The target, a KfrA N-terminal DNA-binding domain-containing protein from Sphingobium: MTPVMLARLCAASDFVLDEIRKATPAEEIIAALVADHRATFRRGDPTVLRVAGVSASCTHDAGSYLLDRWRANAVNKIVMEKANG

The starting design, a 94-residue minibinder: KKYLVVLQPLGKGRFEVFVFEITKDGKLTPASDDLKEELKKALEKAGVDSSSIDDPKKVAEAIRKVLLGDKSASIKPAKEPLTISDNASFYYID

Predicted structure:
């Protein structure tokens, strides 16, 4: 992962954390990721959220569950890149 | 076996748990989701919430039960925030 992409991933992850702490509805957070963090969000079977090279998918709950899965994947990636890089 | 445990407070008593295994060459790999969930439950049973993730006595009890069994190991708070928040708590288990 390039330094630029890692910085974008960190910024998106930080944004999501701040919004979760504010109890912002998951749908608003996803919309802001699309608008401000170059996310792609596609409803379907599965529904997919992709931000800064990290994705998550679900077949049912496209709101907070999908966002939580994306953030978990993002944090795992960030920690591994910073520690192993 | 060595681990890094990250506890991220989410406010209102809530927190997240991330667990990484540390390989012999010092690299991190994410632990299984089952292990992460088991540790989260043990932390909650030990009385850990978002305001006490930095209490090593409570956290150590849960870490020993889930990651170490009855083994005697060093559990030390760490100062290296590998994520976004200054208020996350890090524990190295050796």
């Amino acid at each position: 992962m390039t330094p630029v992409m890692l910085a974008r991933l960190c910024a998106a992850s930080d944004f999501v954390l701040d919004e979760i702490r504010k109890a912002t509805p998951a749908e608003e957070i996803i919309a802001a990721l699309v608008a401000d963090h170059r996310a792609t969000f596609r409803r379907g079977d599965p529904t997919v959220l992709r931000v800064a090279g990290v994705s998550a998918s679900c077949t049912h709950d496209a709101g907070s569950y999908l966002l939580d899965r994306w953030r978990a994947n993002a944090v795992n990636k960030i920690v591994m890149e910073k520690a192993n890089g | 076996k060595k681990y890094l445990v990250v506890l991220q407070p989410l406010g209102k008593g809530r927190f997240e748990v991330f667990v990484f295994e540390i390989t012999k060459d010092g690299k991190l790999t994410p632990a299984s989701d089952d292990l992460k969930e088991e540790l989260k439950k043990a932390l909650e049973k030990a009385g850990v919430d978002s305001s006490s993730i930095d209490d090593p006595k409570k956290v150590a009890e849960a870490i020993r039960k889930v990651l170490l069994g009855d083994k005697s190991a060093s559990i030390k708070p760490a100062k290296e925030p590998l994520t976004i928040s200054d208020n996350a708590s890090f524990y190295y288990i050796d």

The site is mostly helical. The target's Leu17, Ile20 and Arg21 form one stretch, while another runs from Asp68 to Asn84 and includes Arg71, Val75, Val79 and Met80. The binder meets it mainly with three strands. Every structure and outcome here is computed, not measured. Each round changes the template, the best design so far.

## Round 1: Phe18, Phe20, Leu82

True or false: changing phenylalanine 18 to lysine, phenylalanine 20 to histidine and leucine 82 to arginine loosens binding? True, and drastically, the prediction says. The old side chains cover the target's Ala72, Val75, Asn76 and Val79, and the variant finds no reliable pose. Polar replacements probably suit this largely greasy surface poorly.

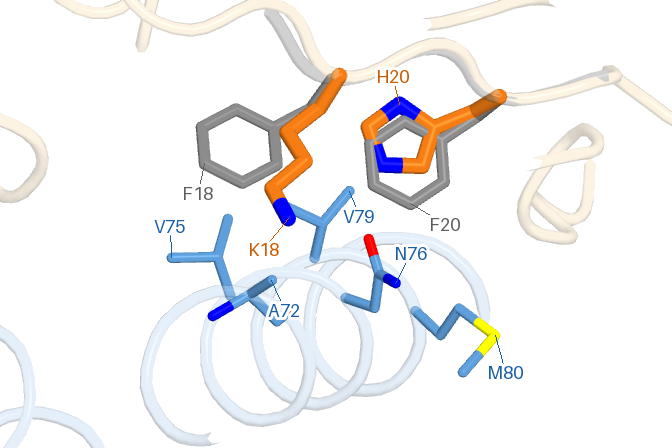
Lys18 and His20, laid onto the earlier pose near the target's Val75 and Val79, with old side chains gray, new ones orange and target residues blue. Dashes in these pictures mark polar contacts in a single prediction; the text goes by what most predictions agree on, which may be fewer bonds.

## Round 2: Leu10

How does the binder compare after changing leucine 10 to tryptophan? Predicted binding is comparable. The leucine only grazes the target, whereas the tryptophan rests on its Leu17 and Arg71 and hydrogen-bonds to Asp68. The binder's Glu16 loses its salt bridge to Arg71, perhaps offsetting the gain.

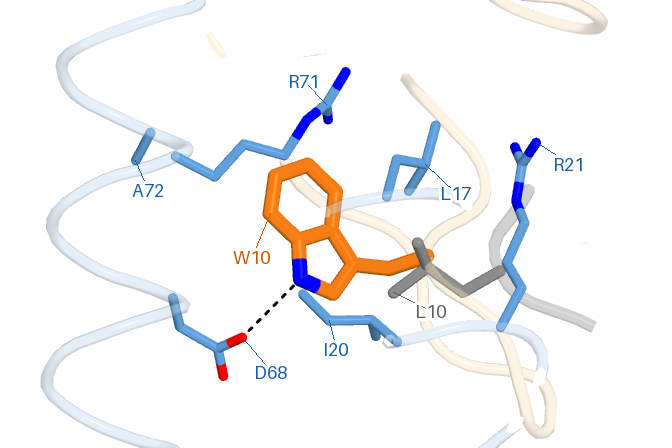
Leucine 10 to tryptophan, with the target's Leu17, Asp68 and Arg71.

## Round 3: Gln8, Pro9, Leu10

Does changing glutamine 8 to glycine, proline 9 to serine and leucine 10 to valine weaken or strengthen the grip? Neither, in the model. Position 8 lets go of the target's Leu17, but Val10 settles against it, and Ser9 makes a backbone hydrogen bond to the target's Arg21.

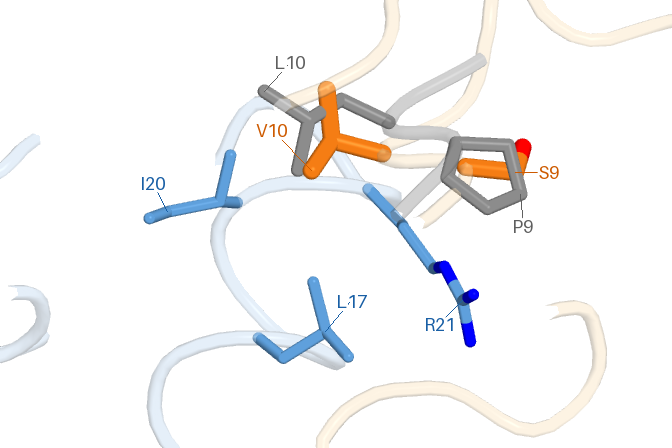
Val10 and Ser9 with the target's Leu17, Ile20 and Arg21.

## Round 4: Leu82

Is binding preserved, improved or reduced by changing leucine 82 to isoleucine? It is predicted to be preserved. This loop residue stays hydrophobic and keeps touching the target's Val79. Reaching the target's Lys82 and Ala83 as well brings no clear benefit.

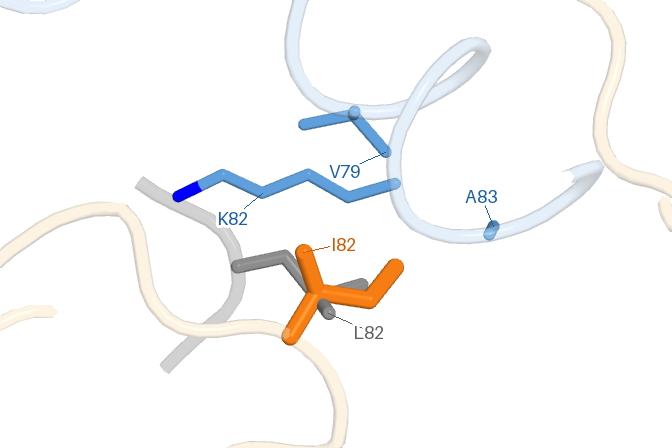
Leucine 82 to isoleucine, with the target's Val79, Lys82 and Ala83.

## Round 5: Phe15, Pro30, Ala78

Is changing phenylalanine 15 to methionine, proline 30 to lysine and alanine 78 to proline an upgrade? More of a sidegrade, as modelled. Positions 15 and 78 make no lasting target contact. Lys30 keeps the target's Asn76 but loses Met80, which the binder's Phe20 picks up.

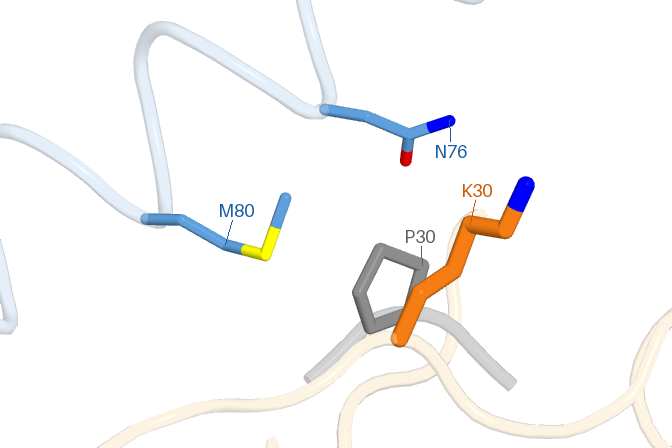
Proline 30 to lysine, with the target's Asn76 and Met80.

## Round 6: Phe18

Would changing phenylalanine 18 to leucine make binding worse or better? Worse, by prediction. The ring on the second strand spans the target's Ala72 and Val75, while leucine reaches only Val75. The binder's Pro30 also slips off the target's Asn76. Thinner packing may be the cost in this template.

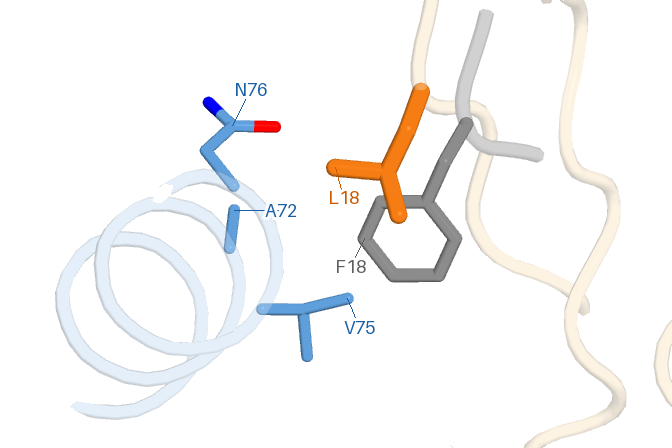
Phenylalanine 18 to leucine, with the target's Ala72, Val75 and Asn76.

## Round 7: Pro9

True or false: changing proline 9 to glutamine loosens binding? False; computed binding is roughly equal. Proline only brushes the target's Leu17 and Arg21. Glutamine makes a backbone hydrogen bond to Arg21, as serine does in round 3, again without a net gain.

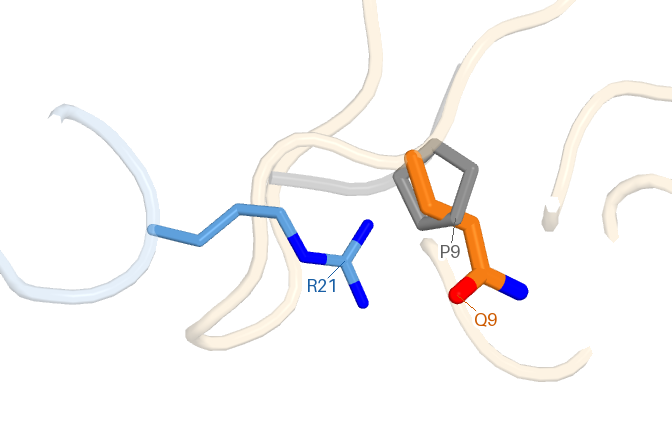
Proline 9 to glutamine, with the target's Arg21.

## Round 8: Gln8

How does the binder fare after changing glutamine 8 to lysine? It is expected to bind worse than the template. Glutamine lies against the target's Leu17. Lysine gives that up and brings a positive charge close to the target's Arg71, so repulsion is a likely cause.

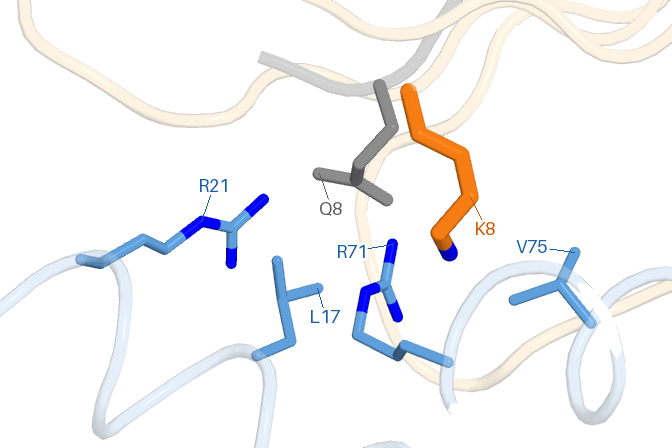
Glutamine 8 to lysine, with the target's Leu17 and Arg71.

## Round 9: Leu4, Arg14, Phe20, Pro30

Does changing leucine 4 to valine, arginine 14 to glutamine, phenylalanine 20 to isoleucine and proline 30 to aspartate weaken or strengthen the grip? It greatly weakens the predicted grip, leaving no trustworthy pose. The first two positions have little or no target contact. The others normally cover the target's Asn76, Val79 and Met80, making them the likelier causes.

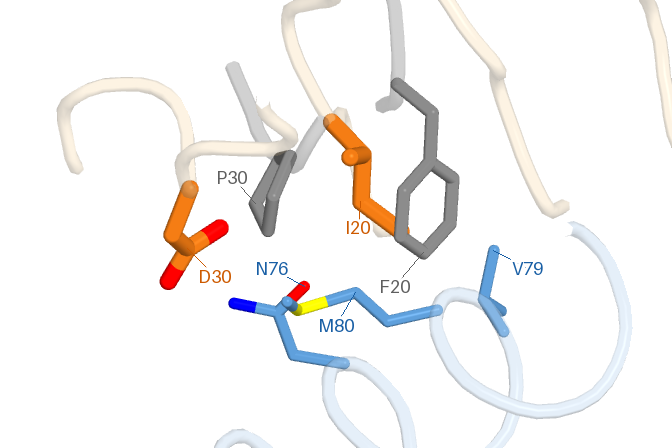
Ile20 and Asp30 with the target's Asn76, Val79 and Met80.

## Round 10: Leu4, Gln8, Glu16, Phe18

Is binding preserved, improved or reduced by changing leucine 4 to valine, glutamine 8 to tyrosine, glutamate 16 to phenylalanine and phenylalanine 18 to methionine? Sharply reduced in the model, with no convincing pose. The set removes the acid paired with the target's Arg71 and the ring over its Ala72 and Val75, though their effects cannot be separated.

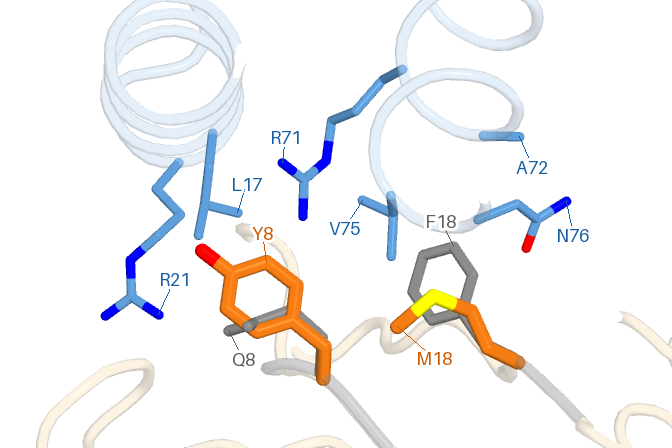
Tyr8 and Met18, laid onto the earlier pose near the target's Leu17, Arg71 and Val75.

## Round 11: Gln8

Is changing glutamine 8 to glutamate an upgrade? Yes, a predicted upgrade, and it becomes the template. Similar in shape to glutamine, glutamate still rests on the target's Leu17, and it takes over the salt bridge to Arg71 from the binder's Glu16. With lysine doing worse here, charge is the natural explanation.

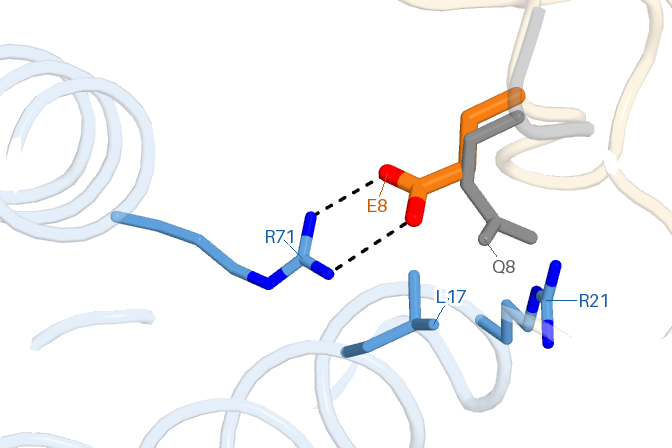
Glutamine 8 to glutamate, with the target's Leu17 and Arg71.

## Round 12: Phe20

Would changing phenylalanine 20 to asparagine make binding worse or better? Far worse, the calculation suggests, and no dependable pose emerges. A small amide presumably cannot replace the broad ring lying across the target's Asn76 and Val79.

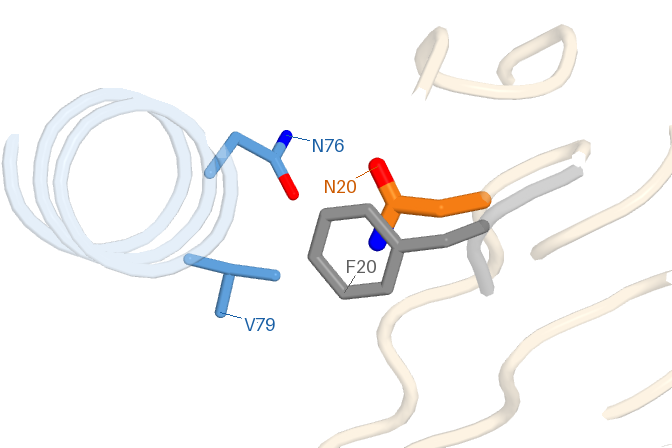
Phenylalanine 20 to asparagine, with the target's Asn76 and Val79.

## Round 13: Phe20

True or false: changing phenylalanine 20 to glutamine loosens binding? True, by a wide predicted margin. Glutamine still reaches the target's Val79 and even hydrogen-bonds to its Asn76. That bond apparently cannot repay the loss of a large nonpolar face.

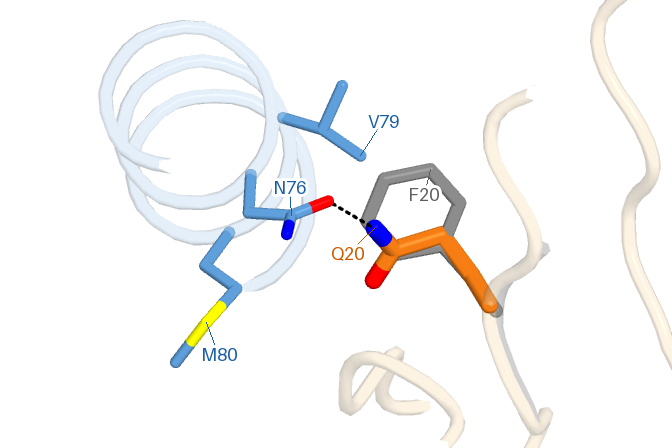
Phenylalanine 20 to glutamine, with the target's Asn76, Val79 and Met80.

## Round 14: Leu10, Lys12, Leu82

How does the binder compare after changing leucine 10 to phenylalanine, lysine 12 to glutamate and leucine 82 to alanine? Modelled binding is worse. Position 10 shifts from the target's Ile20 to Leu17, and position 12 loses a faint touch on Ala23. The binder's Ala82 and Ile84 both lose the target's Val79, a plausible source of the drop.

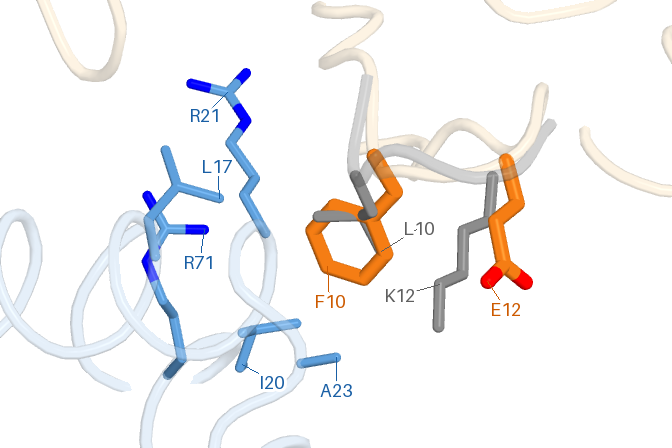
Phe10 and Glu12 with the target's Leu17, Ile20 and Ala23.

## Round 15: Val6, Val17, Ala78, Pro81

Does changing valine 6 to isoleucine, valine 17 to proline, alanine 78 to glutamate and proline 81 to lysine weaken or strengthen the grip? It strengthens the computed grip, and all four enter the template. Ile6, one carbon larger than valine, now reaches the target's Val79. The other three make no lasting target contact but could contribute through the fold.

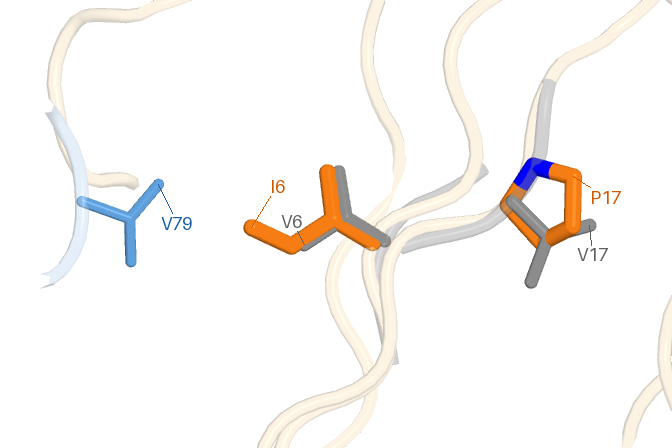
Ile6 and Pro17, shown with the target's Val79.

## Round 16: Glu8, Phe18, Ser85

Is binding preserved, improved or reduced by changing glutamate 8 to aspartate, phenylalanine 18 to leucine and serine 85 to proline? Predicted binding is greatly reduced, and the pose becomes uncertain. Shorter aspartate may struggle to reach the target's Arg71, proline lacks serine's hydroxyl for bonding to its Arg21, and Leu18 is already unfavorable in round 6.

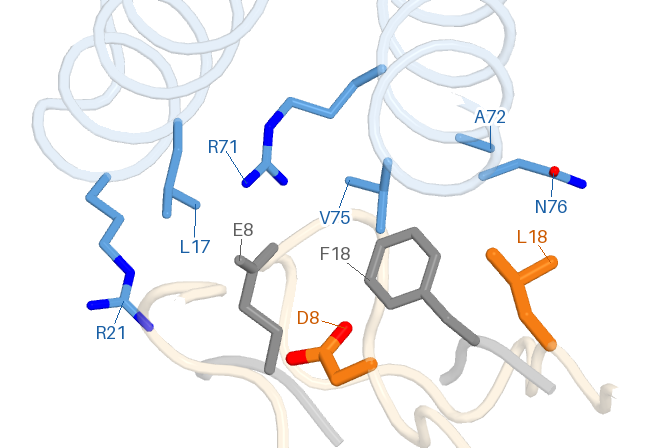
Leu18 and Asp8 with the target's Leu17, Arg71 and Val75.

## Round 17: Phe18, Pro30, Thr83

Is changing phenylalanine 18 to threonine, proline 30 to valine and threonine 83 to glycine an upgrade? Yes, by prediction, and all three are kept. Thr18 only skims the target's Val75, Val30 holds on to Asn76 and Met80, and Gly83 loses a backbone hydrogen bond to the target's Lys82. Elsewhere, the binder's Arg14, Phe20 and Asn87 gain contacts with the target's Asp68, Met80 and Arg21, respectively. The binder may be seating itself better, though no single change can take the credit.

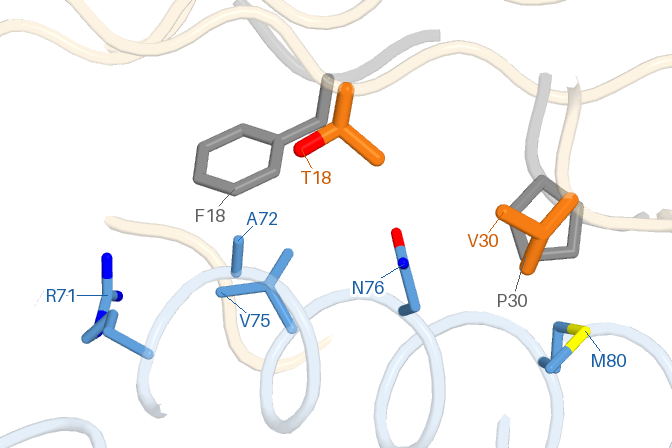
Val30 and Thr18 with the target's Val75, Asn76 and Met80.

## What this target wants

The best design carries the changes from rounds 11, 15 and 17 and is predicted to bind far better than the start: KKYLVILEPLGKGRFEPTVFEITKDGKLTVASDDLKEELKKALEKAGVDSSSIDDPKKVAEAIRKVLLGDKSASIKPEKEKLGISDNASFYYID

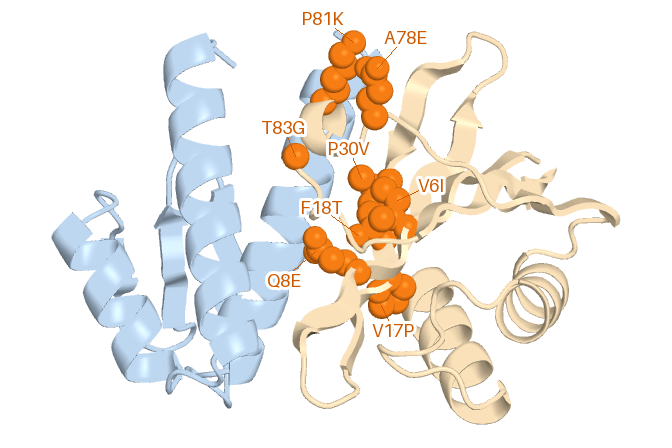
The final complex, target pale blue and binder pale orange, with side chains that differ from the start as orange spheres.

The predictions favor a hydrophobic core centered on the binder's Phe20, covering the target's Asn76, Val79 and Met80. Every variant replacing this ring fares far worse, including two that change nothing else. Around it, the binder's Ile6, Leu28, Val30, Leu82 and Ile84 supply aliphatic packing along the same target helix.

At the rim, they favor complementary charges and hydrogen bonds. The clearest case is binder Glu8 against the target's Arg71. Binder Arg14 also pairs with the target's Asp68, while Ser85, Asn87 and the backbone of Pro9 engage the target's Arg21.

Binder positions 9 and 10 appear tolerant. Position 18 seems to depend on context, since leucine alone hurts yet threonine belongs to the best design. The modelled results argue against amides at position 20, a positive charge at position 8 and, less certainly, trimming Leu82 to alanine.